Target: NlpC/P60 family protein from Bacillota (possibly one domain of it). Sequence: MDPKIAEITRKYIGIPYRNAGRDLTGLDCLGLAYLFYQDFGIKIPDGDGREYSSKWVYEDPERYLRGIQKVGREVSFHEIQPLDFVYFRIGHYISHGGIMVDEHQFIHVLQNTRVHLTPMNWIWRRRLVGVRRFA

Binder, starting design: QREFDAFDFIQLLSRAENEDELKRTIRTRLRRLGIKNPDEVIAQYGSPDDLAIYIILNDNREVAAFLAREAR

In silico complex, binder last:
């Protein structure tokens, strides 16, 4: 793992999940991505530029990922590299994302968990919808 | 407690290299949730990795109640 990526990763590890969380006391997957990239001088939208609500999943399940998809570029699954944003389908919706911290694992946070590292294993790869590169 | 049990489950899932390892990890978790027939529940759910993610995303009591209703 790149030393700078490792340093920033340590900053976020263990922060609990909070729906719409945007600080070090609690994060959701979008809040984690927003702050993580900001520490690398990479600015991504905090959503699609409109109000963010905990009800967005029911009204427009893919809204938050469409905001992410307006910046950077799509990358082939074979070309994934550190700092790429990976996003996943859980159930019927594209509703989860994380950031690659090396060639093998990503940092993310799920409901009922804390920020942690997860291998891009067969479980997550089969749910992988796309990869964004912002830098 | 519940947070500790969820953390152990996530760590073990990260190490699962195949379906058999995944099923063993889920079986252990289901037993801790009070499910008496875990292999039957795993087979009936149909996708052990989908079941693992469901267990992560939901409260332990809700998981036990839901899986009891889905078992035949």
């Amino acid at each position: 793992m790149d030393p700078k990526i490792a340093e920033i990763t340590r900053k976020y590890i263990g922060i609990p999940y909070r729906n719409a969380g945007r600080d070090l006391t609690g994060l959701d997957c979008l809040g984690l991505a927003y702050l993580f990239y900001q520490d690398f001088g990479i600015k991504i939208p905090d959503g699609d530029g409109r109000e963010y609500s905990s009800k967005w999943v029911y009204e427009d399940p893919e809204r938050y990922l469409r905001g992410i998809q307006k910046v950077g570029r799509e990358v082939s699954f074979h070309e994934i590299q550190p700092l790429d944003f990976v996003y996943f389908r859980i159930g019927h919706y594209i509703s989860h994302g994380g950031i690659m911290v090396d060639e093998h694992q990503f940092i993310h946070v799920l409901q009922n968990t804390r920020v942690h590292l997860t291998p891009m294993n067969w479980i997550w790869r089969r749910r992988l919808v796309g990869v964004r590169r912002f830098a | 407690q519940r947070e500790f049990d969820a953390f152990d489950f996530i760590q073990l899932l990260s190490r699962a290299e195949n379906e058999d390892e995944l099923k063993r990890t889920i079986r252990t978790r289901l037993r801790r949730l009070g499910i008496k027939n875990p292999d039957e529940v795993i087979a009936q759910y149909g996708s052990p990795d989908d079941l693992a993610i469901y267990i992560i995303l939901n409260d332990n009591r809700e998981v036990a109640a839901f899986l009891a209703r889905e078992a035949r």

The complexes and effects described here were computed with a structure prediction model, not measured, and may not reflect real binding.

### Round 1: Ala6Val + Leu13Gln + Leu22Trp

The parent sequence here was the starting design. With Ala6Val, Leu13Gln and Leu22Trp together, the binder ranked worse, so the parent sequence was kept. In the parent, Leu22 on helix 2 packed against the target's Trp122 and Ile123. Ala6 and Leu13, both on helix 1, made only light contact, Ala6 with Asn112 and Leu13 with Asn121 and Ile123. The model could not place the triple variant with confidence, so its new contacts are unknown. Trp is much bulkier than Leu and may have fitted poorly at position 22, but the round cannot separate the three replacements.

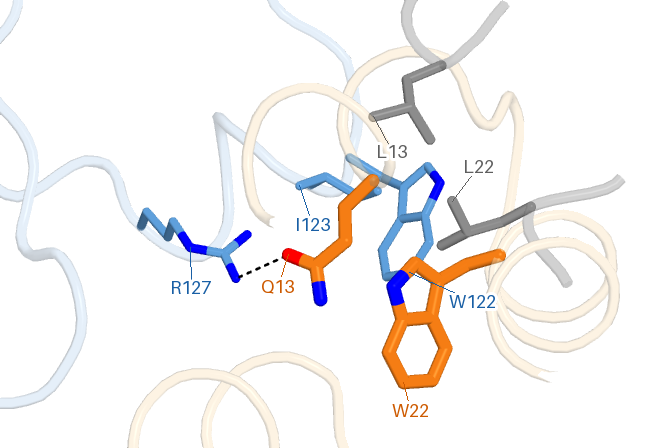
Leu22Trp and Leu13Gln near target residues Trp122, Ile123 and Arg127, with the old side chains in gray, the new ones in orange and the target's residues in blue. These views use one predicted model apiece and draw its polar contacts as dashes; the text follows the consensus of the predictions, so the two can differ.

### Round 2: Glu3Pro + Phe7His + Leu13Val

Glu3Pro, Phe7His and Leu13Val together scored far above the parent sequence and became the new parent. The gain came despite a loss: Glu3, in the loop before helix 1, had formed a salt bridge with the target's Arg114, and Pro3 made no steady contact. On helix 1, Phe7 had touched nothing steadily, whereas His7 packed against Arg114 and His116. Val13 kept Leu13's light touch on Asn121 and Ile123. Elsewhere, Ala6 gained packing and a backbone-to-backbone hydrogen bond with Asn112, Glu19 came to rest on Trp122, and Leu57 gave up its packing on Leu110. A smaller, more polar ring than Phe probably suited position 7, though the credit belongs to the set.

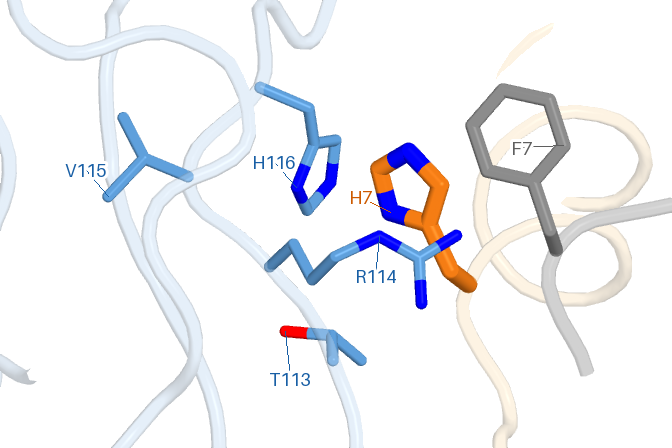
Phe7His near target residues Thr113, Arg114, Val115 and His116.

### Round 3: Gly46Asp + Ile53Phe + Ile56Val

Gly46Asp, Ile53Phe and Ile56Val left the predicted affinity about level with the parent sequence, which was retained. On helix 4, Ile53 had only brushed the target's Ile90 and Arg127, while Phe53 packed against both and also reached Ile123 and Trp124. Val56 preserved the hydrogen bond from the binder's backbone to Asn112, and position 46, in a loop, touched nothing steadily either way. Meanwhile Ala6 lost its backbone bond to Asn112, and Ile10 lost its packing on Thr113 and His116, although His7 gained contact with Thr113. The larger aromatic surface at position 53 may have been offset by these losses on helix 1.

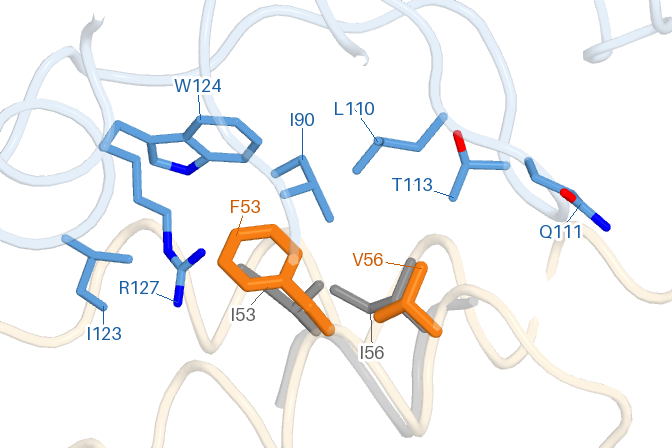
Ile53Phe and Ile56Val near target residues Ile90, Leu110, Gln111, Thr113, Ile123, Trp124 and Arg127.

### Round 4: Glu17Lys + Glu19Pro + Asp59Gly

Glu17Lys, Glu19Pro and Asp59Gly also ranked about the same as the parent sequence, and none was carried forward. Residue 17, in the loop between helices 1 and 2, grazed the target's Trp122 both as Glu and as Lys. At the start of helix 2, Pro19 packed on Trp122 just as Glu19 had. Residue 59, in a loop, had no steady contact before or after. The one recorded loss was Leu22's packing on Ile123. Since Trp122 is a large aromatic residue, the charge of the side chains resting on it may matter little here.

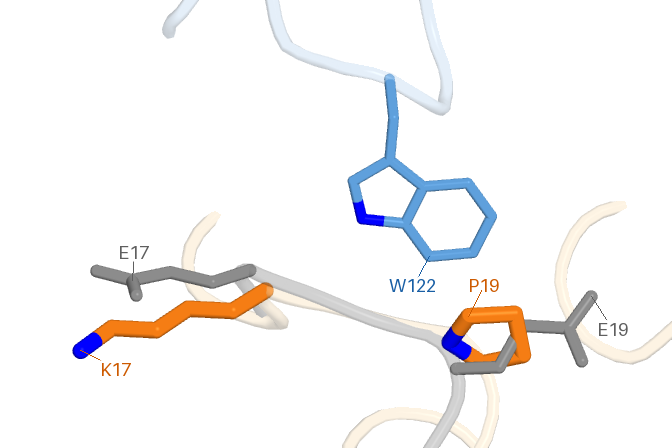
Glu19Pro and Glu17Lys near target residue Trp122.

### Round 5: Ile10His + Glu19Pro + Asp49Glu

With Ile10His, Glu19Pro and Asp49Glu, predicted affinity fell far below that of the parent sequence, which stayed in place. Ile10 on helix 1 had packed against the target's Leu110, Thr113 and His116. Asp49 on helix 4 had formed salt bridges with Arg126 and Arg127 while also packing on them, Trp122 and Ile123. The variant had no reliable predicted placement, so the fate of these contacts is unknown. Glu19Pro had been tolerated in round 4, which directs suspicion toward the other two replacements. Of these, Ile10His put a polar ring in a largely nonpolar contact.

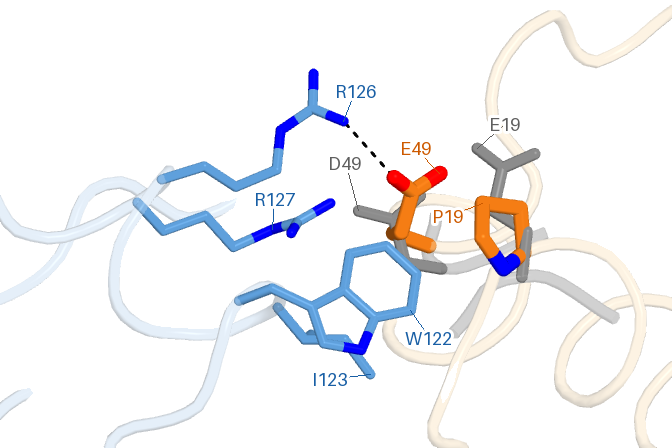
Asp49Glu and Glu19Pro near target residues Trp122, Ile123, Arg126 and Arg127.

### Round 6: Ile10Gln + Glu17Arg + Ile53Gly

Ile10Gln, Glu17Arg and Ile53Gly together ranked far worse than the parent sequence, so all three were dropped. The binder shifted on the target. Gln10 only grazed Thr113, where Ile10 had packed on Leu110, Thr113 and His116. Arg17 still lightly touched Trp122, and Gly53 still lightly touched Ile90 and Arg127. Ala6 lost its contacts with Asn112, and His7 its packing on Arg114. New hydrogen bonds from the binder's backbone, Ser14 to Trp124, Arg15 to Asn121 and Asp49 to Arg127, did not make up the difference. Replacing nonpolar Ile10 with polar Gln probably weakened the helix 1 contact, though the other changes may have contributed.

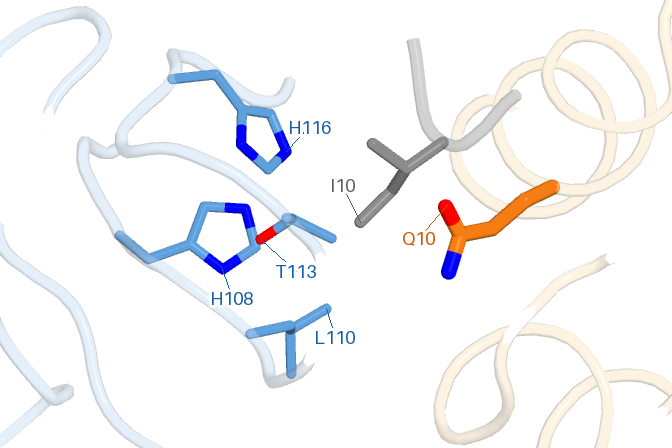
Ile10Gln near target residues His108, Leu110, Thr113 and His116.

### Round 7: Asn18Ile + Glu19Ile + Asp50Gln

Asn18Ile, Glu19Ile and Asp50Gln scored far below the parent sequence, which was kept. In the parent, Asp50 on helix 4 formed a salt bridge with the target's Arg127, Glu19 packed on Trp122, and Asn18 lightly touched the same Trp. No trustworthy placement was predicted for the variant. Gln is uncharged and cannot form a salt bridge with Arg127, a likely cost, but two new Ile residues near Trp122 came with it.

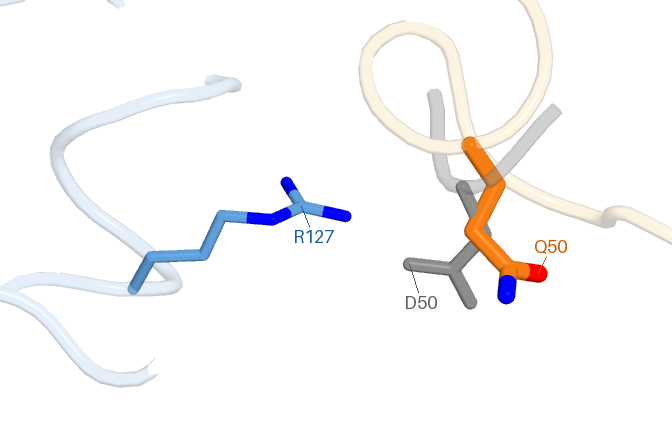
Asp50Gln near target residue Arg127, with the variant laid onto the earlier design's pose.

### Round 8: Glu17Lys + Leu22Asn + Asp49Lys

The set of Glu17Lys, Leu22Asn and Asp49Lys took predicted affinity far below that of the parent sequence, and it was not carried forward. Leu22 had packed on the target's Trp122 and Ile123, and Asp49 had paired with Arg126 and Arg127. The model gave no dependable position for the variant. Glu17Lys had been tolerated in round 4, so the likelier causes are the other two. Lys49 would place a positive charge where the target already presents two, and repulsion is a plausible reason for the drop.

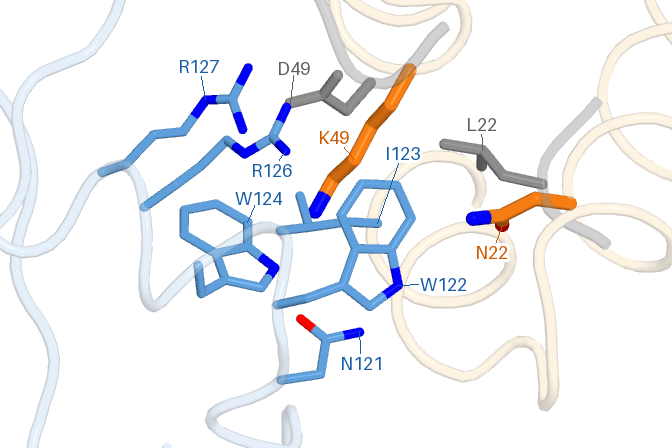
Asp49Lys and Leu22Asn near target residues Asn121, Trp122, Ile123, Trp124, Arg126 and Arg127, with the variant laid onto the earlier design's pose.

### Round 9: Asp8Ala + Glu17Pro + Asp49Glu

Asp8Ala, Glu17Pro and Asp49Glu ranked far worse than the parent sequence, which remained the basis for further changes. Glu49 kept a salt bridge with the target's Arg126 but only packed against Arg127, and contact with Trp122 and Ile123 disappeared. Residue 8 on helix 1 had no steady contact before or after, and Pro17 touched Trp122 as lightly as Glu17 had. Ala6 lost its backbone bond to Asn112 and Glu19 its packing on Trp122, while Ile53 gained packing on Ile90. The weaker charge pairing fits the fall, but the contacts do not show which replacement caused it.

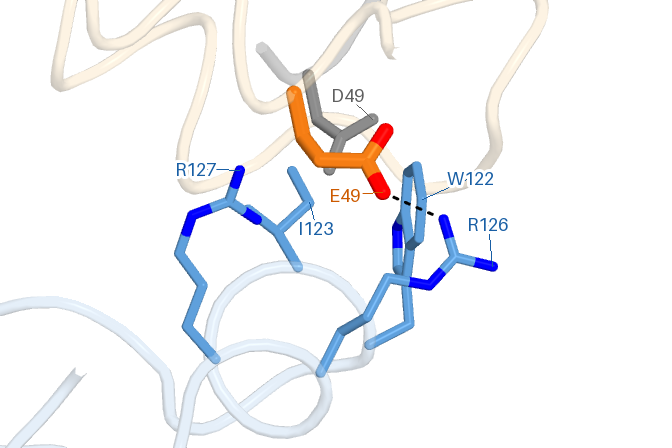
Asp49Glu near target residues Trp122, Ile123, Arg126 and Arg127.

### Round 10: Asp5Ile + Ile10Arg + Asp49Lys

Asp5Ile, Ile10Arg and Asp49Lys scored far below the parent sequence, and all three were discarded. Asp5 on helix 1 had formed a salt bridge with the target's Arg114, Ile10 had packed on Leu110, Thr113 and His116, and Asp49 had paired with Arg126 and Arg127. The variant's position could not be predicted with confidence. Together the replacements removed two negative charges facing Arg residues and added two positive ones, so poorer charge matching is a reasonable inference. Their separate costs remain unknown.

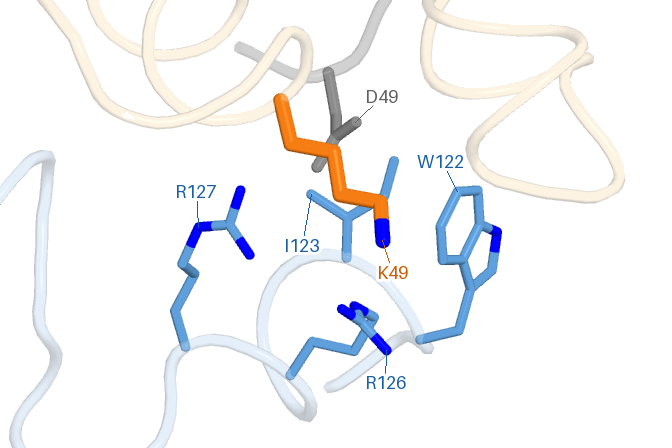
Asp49Lys near target residues Trp122, Ile123, Arg126 and Arg127.

### Round 11: Arg2Gln + Glu17Met + Asp49Tyr

Predicted affinity was far lower with Arg2Gln, Glu17Met and Asp49Tyr, and the parent sequence stood. Arg2, near the start of the chain, had made a hydrogen bond to the target's Asn112. Glu17 had only brushed Trp122, while Asp49 had held both Arg126 and Arg127. Again the model settled on no reliable arrangement. Tyr could still pack against neighboring side chains, but it lacks the negative charge needed to pair with the two Arg residues, which may explain part of the loss.

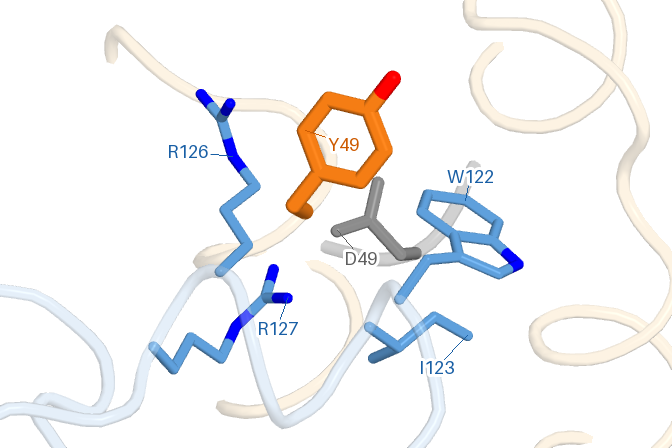
Asp49Tyr near target residues Trp122, Ile123, Arg126 and Arg127.

### Round 12: Glu17Lys + Asp49Glu + Ile53Phe

Glu17Lys, Asp49Glu and Ile53Phe together ranked better than the parent sequence and replaced it. Phe53 packed on the target's Ile90, Ile123, Trp124 and Arg127, where Ile53 had only brushed Ile90 and Arg127. Glu49 kept salt bridges with both Arg126 and Arg127 and packed on Trp122 and Arg127, though it no longer packed on Ile123. Lys17 still grazed Trp122, while Glu19 and Leu22 lost their packing on that residue. The broad aromatic contact at position 53, with the negative charge at 49 preserved, probably helped. Ile53Phe had brought no overall gain in round 3, however, so the improvement belongs to the combination.

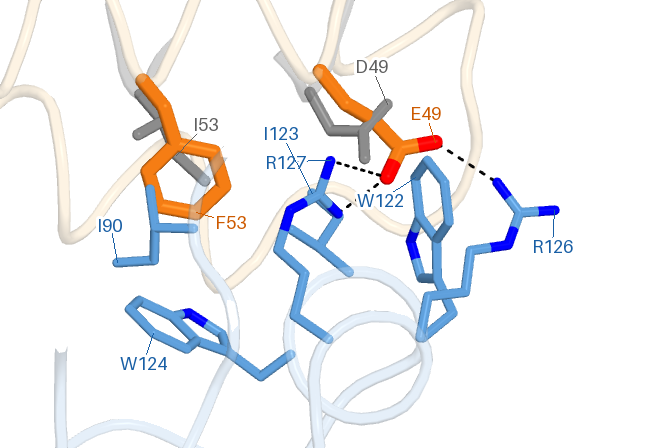
Asp49Glu and Ile53Phe near target residues Ile90, Trp122, Ile123, Trp124, Arg126 and Arg127.

### Round 13: Ile10His + Ile35Val + Asp59Gly

Measured against this new parent sequence, Ile10His, Ile35Val and Asp59Gly ranked far worse and were dropped. The contacts alone would not suggest it. His10 still packed on the target's Leu110, Thr113 and His116, and it added Trp124 and a hydrogen bond to His116. Val35, in a loop, touched nothing steadily, like Ile35, and Gly59 gained a light touch on Asn112. Leu22 packed on Trp122, and Leu57 gained a hydrogen bond from its backbone to Asn112. The only listed loss was Ala6's backbone bond to Asn112. A polar ring in place of Ile10 may carry a cost that a contact list does not reveal.

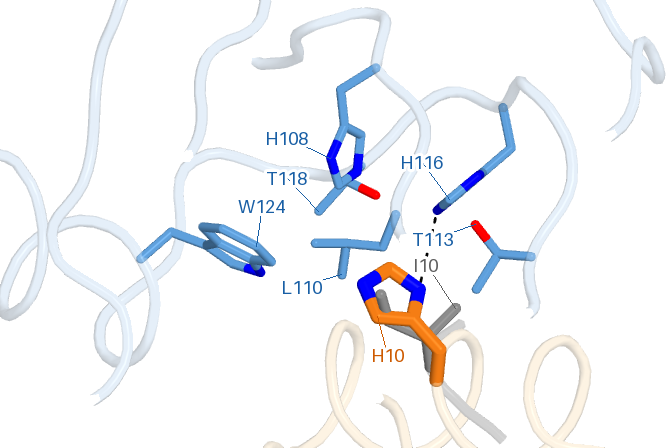
Ile10His near target residues His108, Leu110, Thr113, His116, Thr118 and Trp124.

### Round 14: His7Tyr + Lys17Arg + Phe53Tyr

His7Tyr, Lys17Arg and Phe53Tyr scored far below the parent sequence, which was kept. His7 had packed on the target's Thr113, Arg114 and His116, and its side chain had formed a hydrogen bond to the backbone of Arg114. Phe53 had packed on Ile90, Ile123, Trp124 and Arg127, and Lys17 had barely reached Trp122. The variant yielded no confident placement. Tyr53 would add a polar hydroxyl to a mostly nonpolar contact, a possible cost, but the larger ring at position 7 could be equally responsible.

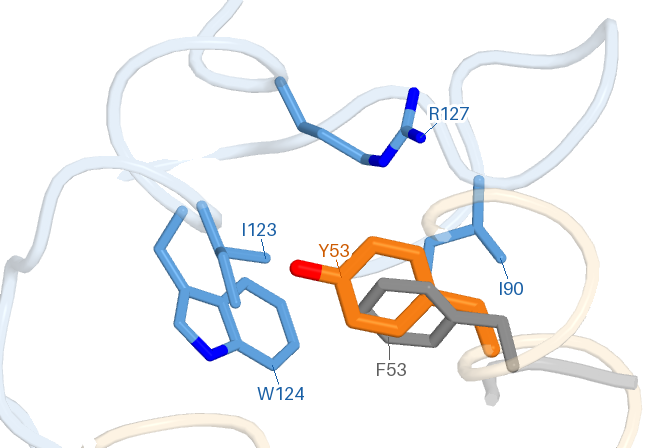
Phe53Tyr near target residues Ile90, Ile123, Trp124 and Arg127.

### Round 15: Ser14Met + Gly46Asp + Ile56Val

With Ser14Met, Gly46Asp and Ile56Val, predicted affinity fell far below that of the parent sequence, and no replacement was retained. Met14 on helix 1 packed on the target's Thr118, Ile123 and Trp124 and kept its backbone's hydrogen bond to Asn121, but Ser14's hydrogen bond to Trp124 was gone. Val56 kept its backbone bond to Asn112 and lost packing on Leu110; Asp46 made no steady contact. Ile10 lost Thr113 and His116, and Arg15 lost Pro119, despite new packing by Leu22 on Trp122 and Glu49 on Ile123. Gly46Asp and Ile56Val had been tolerated in round 3, so suspicion falls on Met14, whose bulk may have disturbed helix 1.

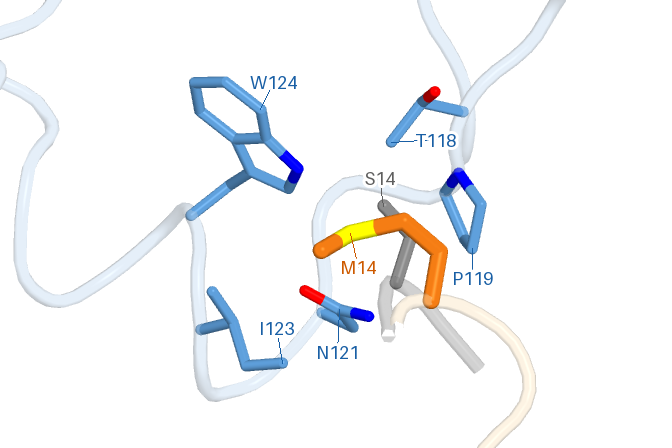
Ser14Met near target residues Thr118, Pro119, Asn121, Ile123 and Trp124.

### Round 16: Ala6Gly + Glu49Gln + Asp50Glu

Ala6Gly, Glu49Gln and Asp50Glu together ranked far worse, leaving the parent sequence unchanged. Gln49 still packed on the target's Trp122 and Arg127, and gained Ile123, but a hydrogen bond to Arg127 replaced the salt bridges with Arg126 and Arg127. Glu50 kept its salt bridge with Arg127. Gly6 only brushed Asn112 and Thr113, losing Ala6's packing and backbone bond to Asn112. Phe4 gained packing on Arg114, while Leu22 lost Ile123. Losing the negative charge at position 49 probably hurt, with the weakened contact at position 6 as another candidate.

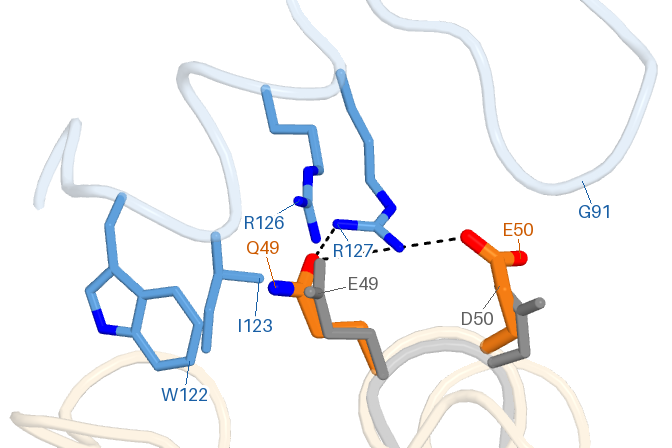
Glu49Gln and Asp50Glu near target residues Gly91, Trp122, Ile123, Arg126 and Arg127.

### Round 17: Ala6Ser + Leu22Asn + Asp50Asn

Ala6Ser, Leu22Asn and Asp50Asn scored far below the parent sequence, which was kept. Ala6 had packed on the target's Asn112 and bonded to it backbone to backbone, Leu22 had packed on Ile123, and Asp50 had formed a salt bridge with Arg127. The model offered no confident placement for the variant. Asn50 has no charge with which to keep that salt bridge, a likely contributor, but the effects of the three replacements cannot be separated.

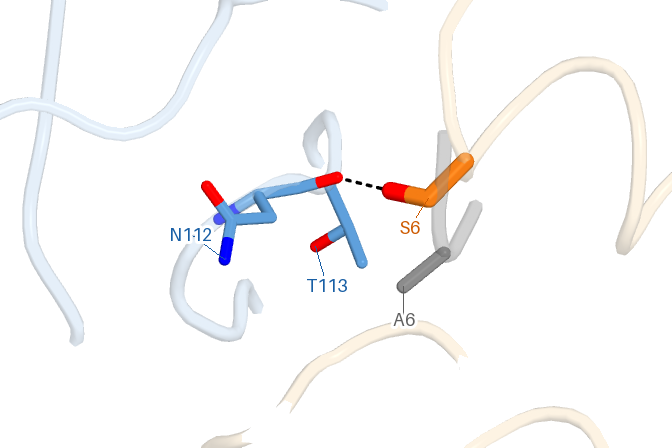
Ala6Ser near target residues Asn112 and Thr113.

### The best design

The design from round 12 finished as the best, ranking far above the starting design. It carries Glu3Pro + Phe7His + Leu13Val + Glu17Lys + Asp49Glu + Ile53Phe.

Final sequence: QRPFDAHDFIQLVSRAKNEDELKRTIRTRLRRLGIKNPDEVIAQYGSPEDLAFYIILNDNREVAAFLAREAR

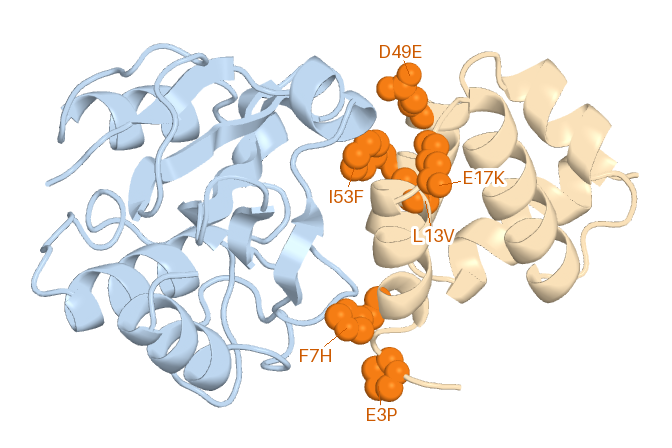
The whole final complex, with the target in pale blue, the binder in pale orange and the side chains that differ from the start shown as orange spheres.

### What this target wants from a binder

The predictions favor a binder that meets the target's Arg126 and Arg127 with negative charge. At position 49, Asp and Glu both appeared in parent sequences, although Glu also appeared in two losing sets; Lys, Tyr and Gln appeared only in losing ones. Position 50 points the same way, with Asp bound to Arg127. Its uncharged replacements lost, but so did the set containing Glu50, which kept the salt bridge, so charge alone may not be enough.

Beside those charges, the target's Ile90, Ile123 and Trp124 favor a broad nonpolar side chain. Phe53 supplied one, with no net change in one set and a gain in another, while the sets with Gly53 and Tyr53 fell far behind. Leu22 is best left as a medium-sized nonpolar residue: sets with Trp or Asn there all lost.

On helix 1, Ile10 suits the surface formed by Leu110, Thr113 and His116, and every set that put His, Gln or Arg there ranked far worse. His7 fits near Arg114 and His116, small Ala6 sits well against Asn112, and Ser14 appears preferable to Met. These readings remain tentative, because every replacement was tested in company.

Positions 17 and 46 offer more freedom, since some changes there were tolerated. Above all, the predictions advise against positive charge facing Arg126 and Arg127, polar side chains in place of Ile10, and judging a design by its number of contacts alone.